Q: The target is a head-tail adaptor protein: MSFDFPQAFADIATAFSAAGLGAFHDAEARWPGTPVMDDGGSIVTPGTPVVKTCQVQVDQATEAMRASEGFADGDMRMLVLAATLDGALDTAATIEVLAGPHQGTWMVAAVSRDPCGVYFECRGRRR

The starting minibinder is: SKEKFKELEKELEELAKVAKNSKNKNEPVREIFLKLVKLAAEMDDDEAIDEMYDIAEKMIELLKQ

A model of the two together, with the target as the first chain:
Amino acid sequence: MSFDFPQAFADIATAFSAAGLGAFHDAEARWPGTPVMDDGGSIVTPGTPVVKTCQVQVDQATEAMRASEGFADGDMRMLVLAATLDGALDTAATIEVLAGPHQGTWMVAAVSRDPCGVYFECRGRRR
Amino acid sequence: SKEKFKELEKELEELAKVAKNSKNKNEPVREIFLKLVKLAAEMDDDEAIDEMYDIAEKMIELLKQ
């Protein structure tokens, strides 16, 4: 028997936010478009970026992240609520955090997902 | 199974009582959320959702005091 855990936890996060206790903030996941080039490499048709809204929590990197190859000082743990994002997060995206102490543009270096599918966990790096 | 939720509820209740006077409640709220997700993953039981909502509501009430 399956239940929509991603949606249930998105509802819980909303209840915390409504009480002024929110740990998740408005954000946008952004993917670049693919431009069309001529034989000389000039852009004929610009790519169309894809932008999707989501909810994100930014936290300190885990010990595992700090031990990972390519980790840089300032990399942060980012949790994106799966039910709030249309589709999947991948490393081609940037995340624009729209409010809170971590407002700004973050590059996505690695992505994993919890066993229940509640959130995407990623290593973010400020651009 | 319900016994695990009652044990978690007691743990989180103590966390909330310690944190309710804190200026920054972001860490306790994060911990509550992640612990609930972890237990849900272990249970994989749709009846567990009602317990998680009840626990979350109680934690919100305790943190607001």
């Amino acid at each position: 028997m399956s239940f929509d855990f991603p949606q249930a936890f998105a509802d819980i996060a909303t209840a915390f936010s409504a009480a002024g206790l929110g740990a998740f903030h408005d954000a946008e996941a952004r993917w670049p478009g693919t431009p069309v080039m001529d034989d000389g490499g000039s852009i004929v048709t610009p790519g169309t970026p894809v932008v999707k809204t989501c909810q994100v929590q930014v936290d300190q990197a885990t010990e595992a992240m700090r031990a990972s190859e390519g980790f840089a000082d300032g990399d942060m743990r980012m949790l994106v609520l799966a039910a709030t994002l249309d589709g999947a997060l991948d490393t081609a995206a940037t995340i624009e955090v729209l409010a809170g102490p971590h407002q700004g543009t973050w590059m996505v270096a690695a992505v994993s997902r919890d066993p229940c599918g509640v959130y995407f966990e990623c290593r973010g790096r400020r651009r | 199974s319900k016994e695990k939720f009652k044990e978690l509820e007691k743990e989180l209740e103590e966390l909330a009582k310690v944190a309710k006077n804190s200026k920054n409640k972001n860490e306790p709220v994060r911990e509550i959320f992640l612990k609930l997700v972890k237990l849900a993953a272990e249970m994989d039981d749709d009846e567990a959702i009602d317990e998680m909502y009840d626990i979350a509501e109680k934690m919100i009430e305790l943190l607001k005091q």

A: All structures and outcomes here are computed, not measured by experiment.

Q: Is binding gained or reduced with the binder mutation A56L?

A: Greatly reduced, in the prediction. A56, in helix 3, rests against target I12, and with leucine there is no reliable pose. The space probably suits only a small side chain. The starting design remains the baseline.

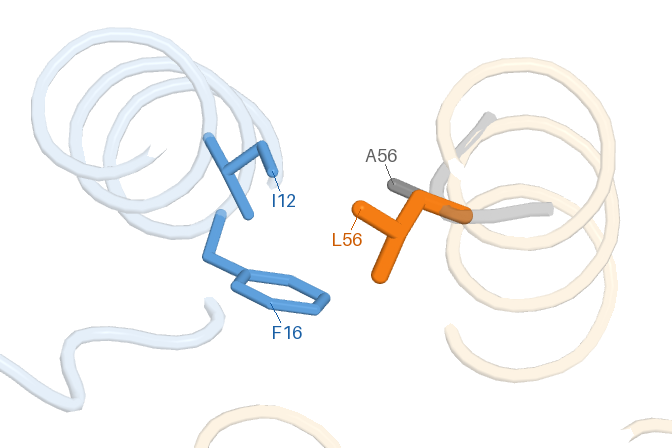
A56L is shown with the old side chain gray, the new one orange, and target I12 and F16 blue. The close-ups each come from a single predicted structure, whose polar contacts are dashed; a bond that most other predictions lack is treated as absent in the text.

Q: What's the binding outcome of K64F?

A: A large predicted reduction. K64, near the end of helix 3, touches target A19, while the phenylalanine candidate cannot be placed with confidence. A rigid ring may fit this edge less well than a flexible, charged chain. K64 stays.

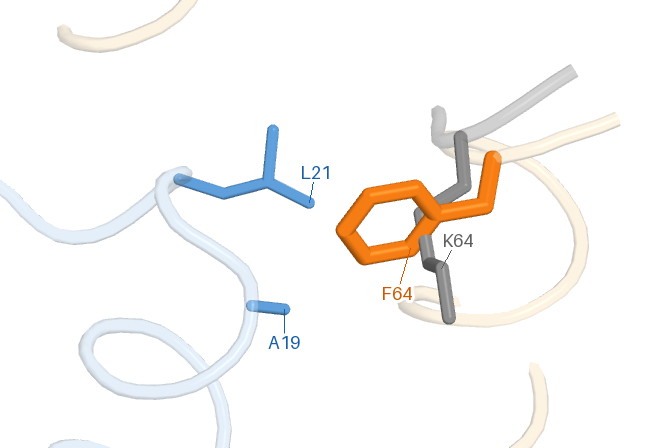
K64F is shown beside target A19 and L21.

Q: What's the predicted effect of M52V on binding?

A: Positive. In helix 3, methionine contacts target F5 and F9, whereas valine keeps only F9. Elsewhere, binder F33 gains target A13 and binder D46 loses target F3. The shorter hydrophobic side chain may let the helices settle differently. M52V enters the baseline.

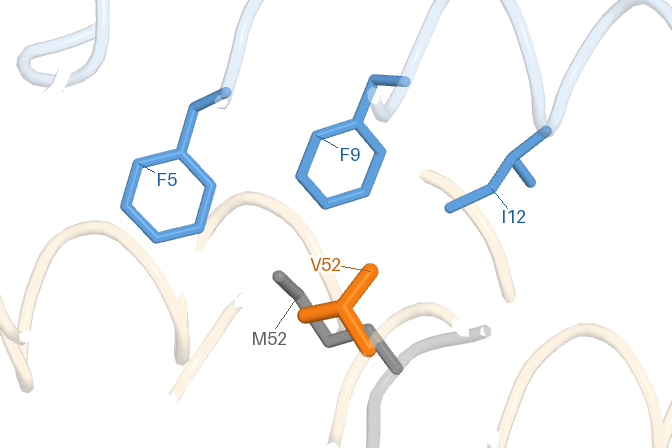
M52V is shown with target F5, F9 and I12.

Q: Is R30L a favourable change for binding?

A: No, it is predicted to be highly unfavourable. R30, in helix 2, lies against target Q57 and forms a salt bridge with target D59, though it is also near the target's positive R77. Leucine yields no dependable pose, perhaps because it offers this polar patch no hydrogen bonding. It is dropped.

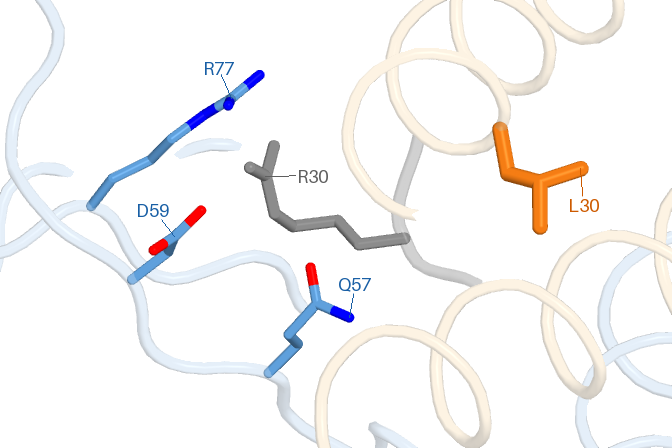
R30L is overlaid on the baseline pose near target Q57, D59 and R77.

Q: Is binding gained or reduced with A40G?

A: Reduced, as modelled. A40, in helix 2, nestles against target F5 and F9. Glycine only grazes F5, and binder A41 loses target P115. The alanine methyl probably both fills a small space and steadies the helix, and it is retained.

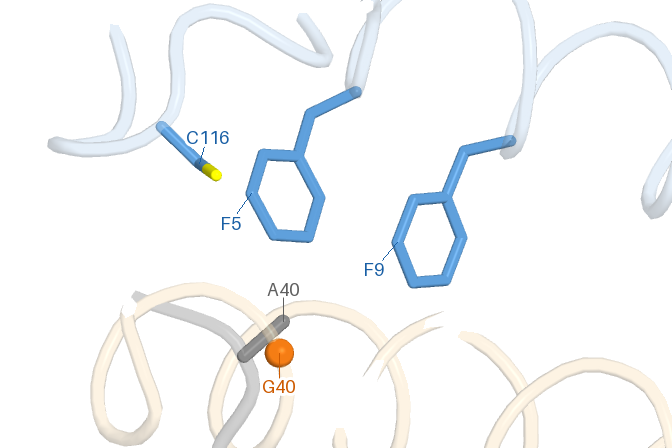
A40G is shown with target F5, F9 and C116.

Q: What's the outcome of K25I together with L63S?

A: A steep drop in predicted binding. K25 in helix 2 and L63 in helix 3 both contact target L21, and the double mutant has no convincing pose. Serine plausibly gives up hydrophobic contact, but either mutation could be responsible. Neither is kept.

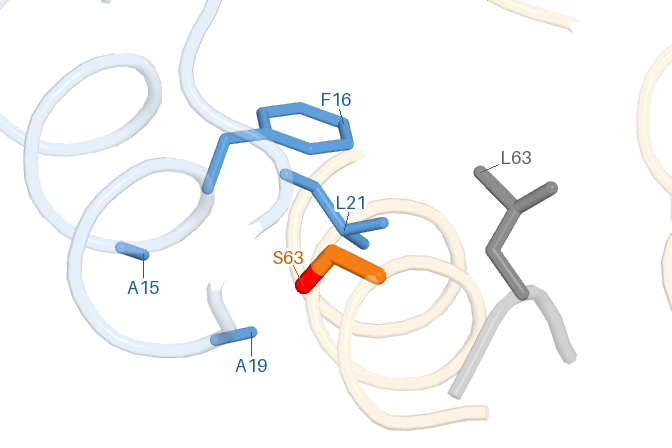
L63S is overlaid on the baseline pose with target A15, F16, A19 and L21.

Q: What's the expected effect of L34T?

A: Neutral. L34, in helix 2, leans on target L79 and Y119, while the smaller threonine just brushes target R77 and Y119. The contacts don't explain why losing that packing costs so little. The baseline keeps leucine.

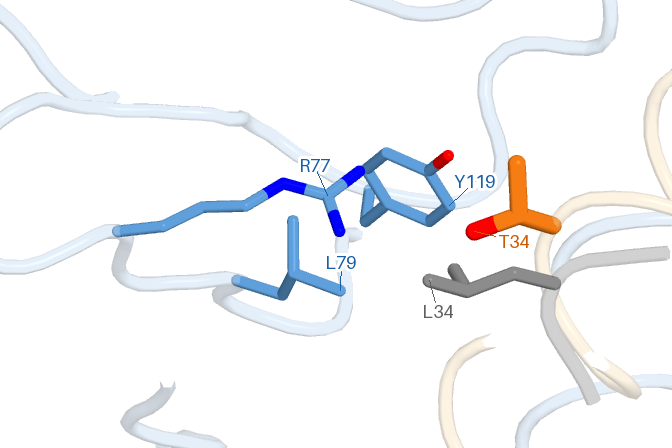
L34T is shown beside target R77, L79 and Y119.

Q: Could you say whether A41Q favours binding?

A: It is computed to be neither favourable nor harmful. A41, in helix 2, touches target P115. Glutamine reaches target C116 as well, but binder V37 loses target Y119, so the changes may cancel. A41 stays.

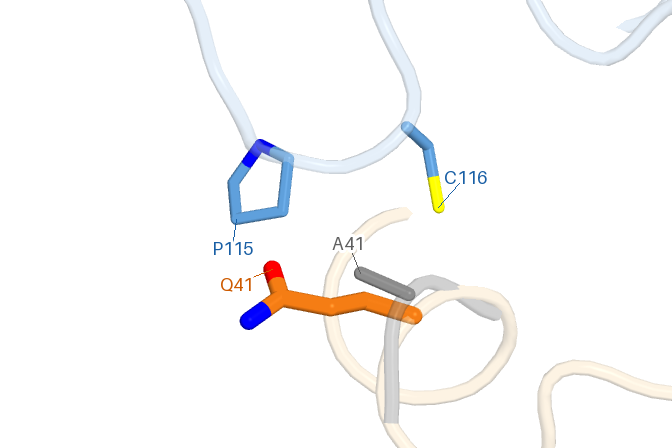
A41Q is shown with target P115 and C116.

Q: Is binding gained or reduced with D44M and D46E together?

A: Gained, by prediction. In the binder's loop, D44 hydrogen-bonds to target S2, and methionine trades that for light contact with target F3, F5 and C116. In helix 3, D46 has no steady partner, whereas the longer glutamate reaches target F3. Binder V52 also picks up target I12. Better coverage of the aromatic patch may help, though the credit can't be divided. Both join the baseline.

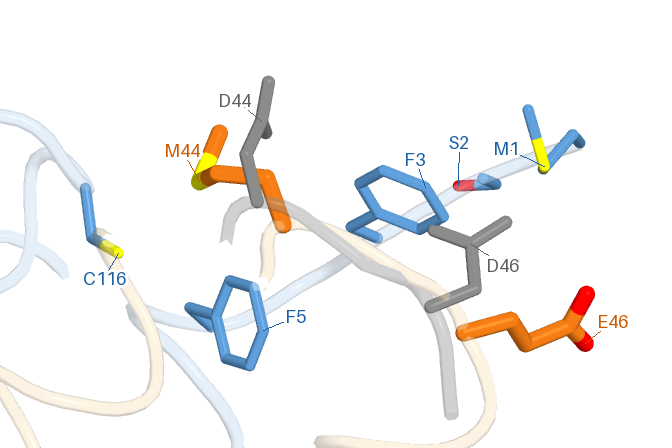
D44M and D46E are shown with target M1, S2, F3, F5 and C116.

Q: What's the binding outcome of R30T?

A: A large computed reduction. Arginine contacts target Q57 and pairs with target D59, and this threonine candidate finds no trustworthy pose, leaving no new contacts to interpret. The baseline is unchanged.

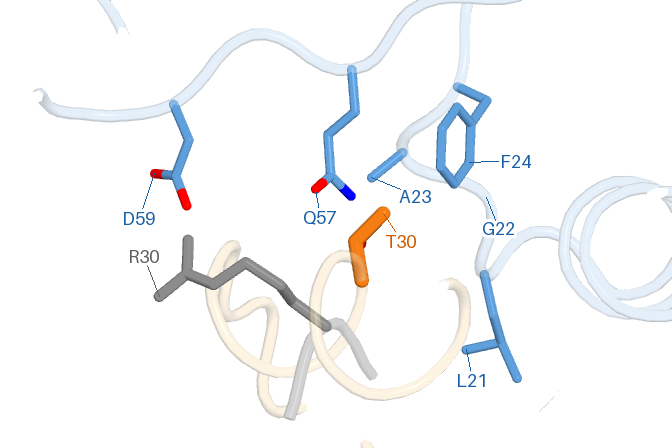
R30T is overlaid on the baseline pose near target A23, F24, Q57 and D59.

Q: What's the modelled effect of D45S?

A: Positive. Aspartate and serine at this loop position both merely skim target F3 and F5, and binder I49 loses target D4, so the contacts don't account for the gain. Removing a charge or altering the loop's shape might matter. D45S is carried forward.

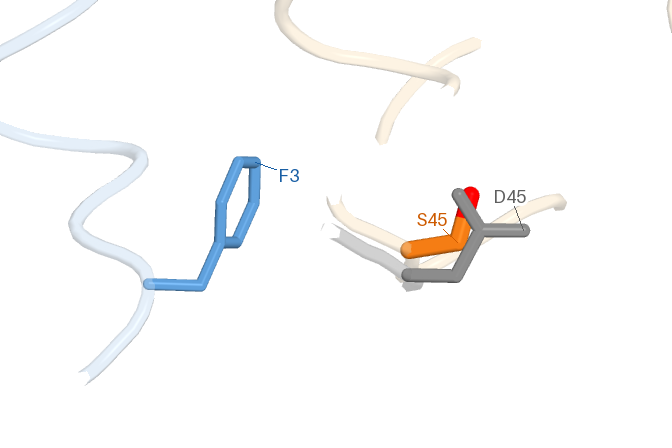
D45S is shown beside target F3.

Q: On this baseline, is R30T a favourable change?

A: Yes, here it is predicted to be favourable. Threonine gives up the salt bridge to target D59 but sits against target Q57 and hydrogen-bonds to it, and no longer puts a positive charge near target R77. Binder F33 loses target I12 and A13.

Only D45S separates this candidate from the earlier R30T, and the contacts don't explain the reversal. The salt bridge appears dispensable in this setting, but threonine's advantage may be fragile. T30 enters the baseline.

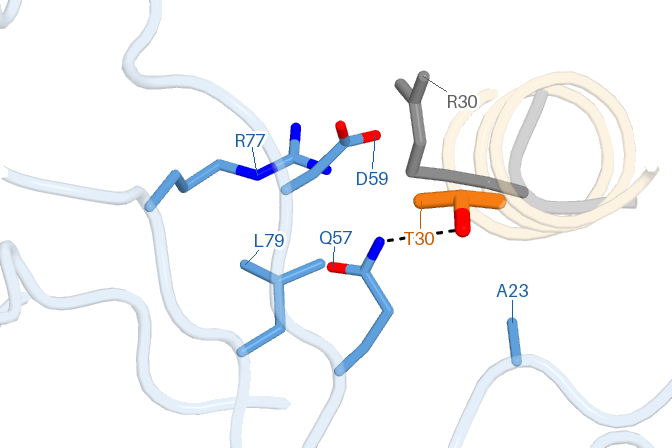
R30T is shown with target A23, Q57, D59, R77 and L79.

Q: Is binding gained or reduced with V37K plus A40M?

A: Sharply reduced in the prediction, with no credible pose. In helix 2, V37 sits among target F9, V118 and Y119, and A40 meets target F5 and F9. Lysine may bury a charge and methionine may crowd the rings, but their effects aren't separated. Both are discarded.

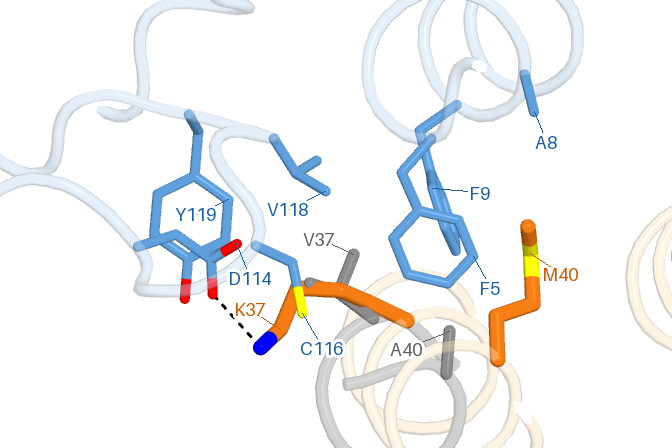
V37K and A40M are shown with target F5, F9, V118 and Y119.

Q: What's the outcome of M44Q with Y53I?

A: No meaningful shift in predicted binding. Either side chain at loop position 44 contacts target F5. Y53, in helix 3, covers target A8, D11 and I12 and hydrogen-bonds to D11, while isoleucine keeps only I12. That bond may matter little, unless glutamine compensates. The baseline stands.

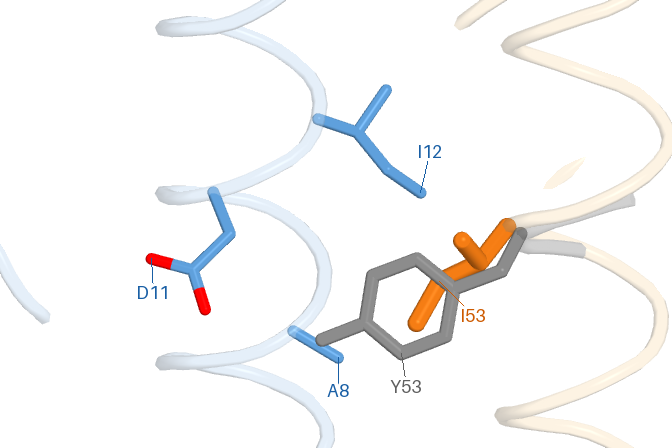
Y53I is shown beside target A8, D11 and I12.

Q: What's the computed effect of E27K with L62I?

A: Positive. E27, in helix 2, lightly touches target D59, and lysine lightly touches target D59 and Q60. Position 62, in helix 3, has no steady target contact either way. Reversing a negative charge near D59 could help, but no candidate isolates it. Both mutations are adopted.

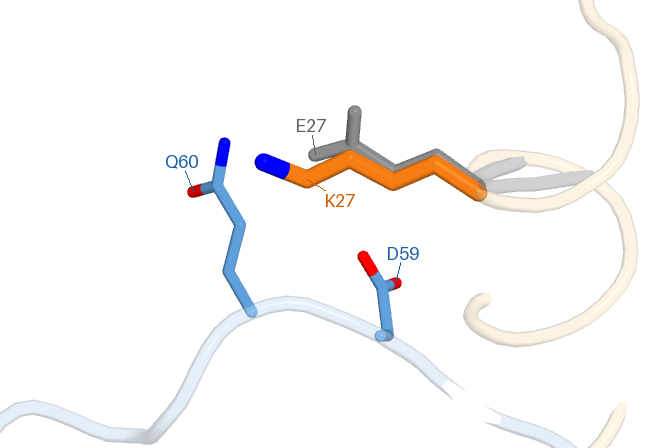
E27K is shown with target D59 and Q60.

Q: Is L34I favourable for binding?

A: No, the prediction is strongly unfavourable. Leucine contacts target L79 and Y119, whereas with isoleucine the binder takes a different pose and this residue meets target A23 and Q57. Branching near the backbone can't be the whole reason, since threonine shares it and is tolerated. Isoleucine's particular bulk may fit poorly. L34 stays.

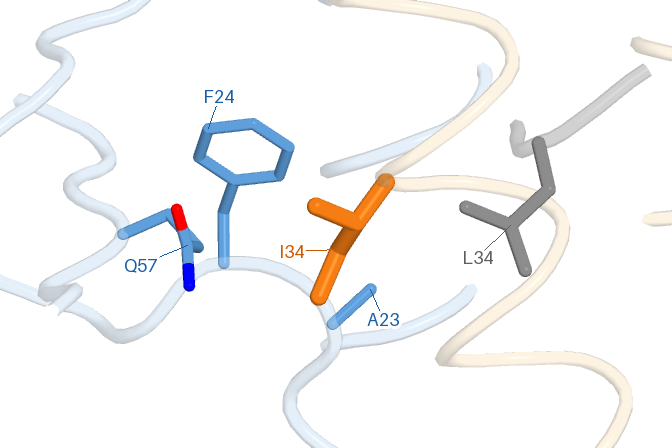
L34I is shown with target A23, F24 and Q57, the baseline binder overlaid on the candidate's pose.

Q: Is binding gained or reduced with V29I?

A: Neither; it is predicted to be about the same. Both side chains contact target F16 from helix 2, with isoleucine exchanging target A23 for target L21. That looks like an even hydrophobic trade, and V29 remains.

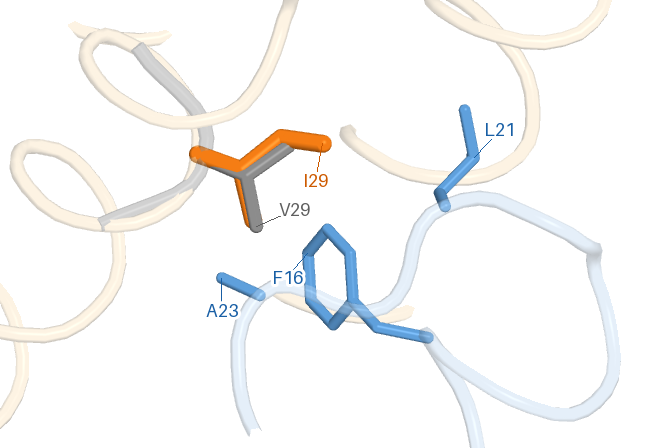
V29I is shown beside target F16, L21 and A23.

Q: What's the binding outcome of T30D and I60M together?

A: A large modelled reduction. Aspartate keeps threonine's contact and hydrogen bond with target Q57 but brings a negative charge close to target D59. In helix 3, methionine keeps isoleucine's contacts with target A15 and F16 and adds target A19. Binder M44 and I49 also gain target C116 and D4, respectively. Repulsion may outweigh these additions, although methionine could share the blame. Neither is kept.

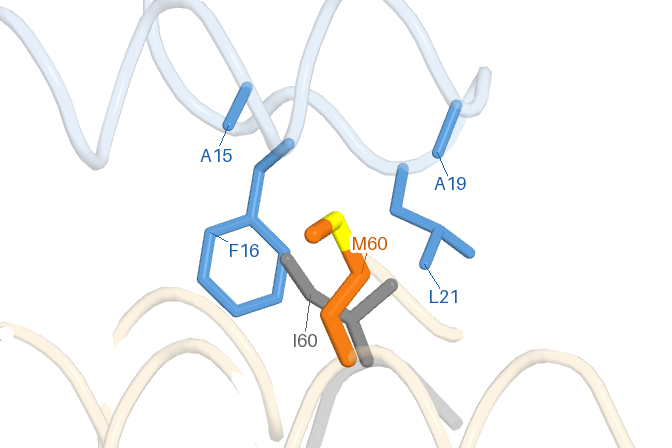
I60M is shown with target A15, F16, A19 and L21.

Q: Which design is best overall?

A: The one carrying E27K, R30T, D44M, D45S, D46E, M52V and L62I. It is predicted to bind far better than the start, with a confidently modelled interface.

Its sequence is: SKEKFKELEKELEELAKVAKNSKNKNKPVTEIFLKLVKLAAEMMSEEAIDEVYDIAEKMIEILKQ

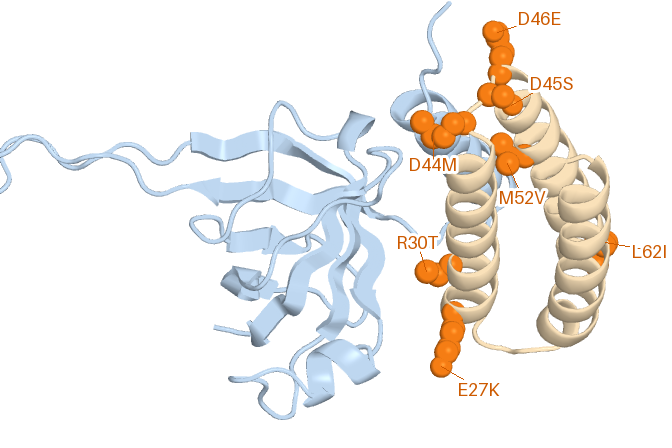
The final complex is shown with the target pale blue, the binder pale orange, and side chains that differ from the start as orange spheres.

Q: What does this target want from a binder?

A: The predictions favour two helices presenting a closely fitted hydrophobic face. On binder helix 2, F33, L36, V37 and A40 gather around target F9. F33, never mutated here, also reaches target F24, L81 and V118, while binder L34 covers target L79 and Y119. On helix 3, binder I49, V52, Y53, A56 and I60 follow the target from F3 to F16. Compact side chains are preferred at several of these positions: alanine at 40 and 56, and valine at 52.

Around the edges, the predictions favour serine at binder position 45 and the pairing of M44 with E46 beside target F5 and F3. Binder position 30 does best with a polar side chain that isn't negative, either arginine pairing with target D59 or, depending on the rest of the sequence, threonine bonding to target Q57. Nearby, binder K27 is favoured in combination with I62.

The changes to avoid, by these predictions, are leucine at binder position 56 or 30, glycine at 40, isoleucine at 34 and phenylalanine at 64. The paired mutations also suggest caution about adding charge or bulk around target F9, placing an acid beside target D59, or disturbing binder K25 and L63 at target L21. Extra contacts alone don't reliably improve predicted binding; fit and charge appear to matter more.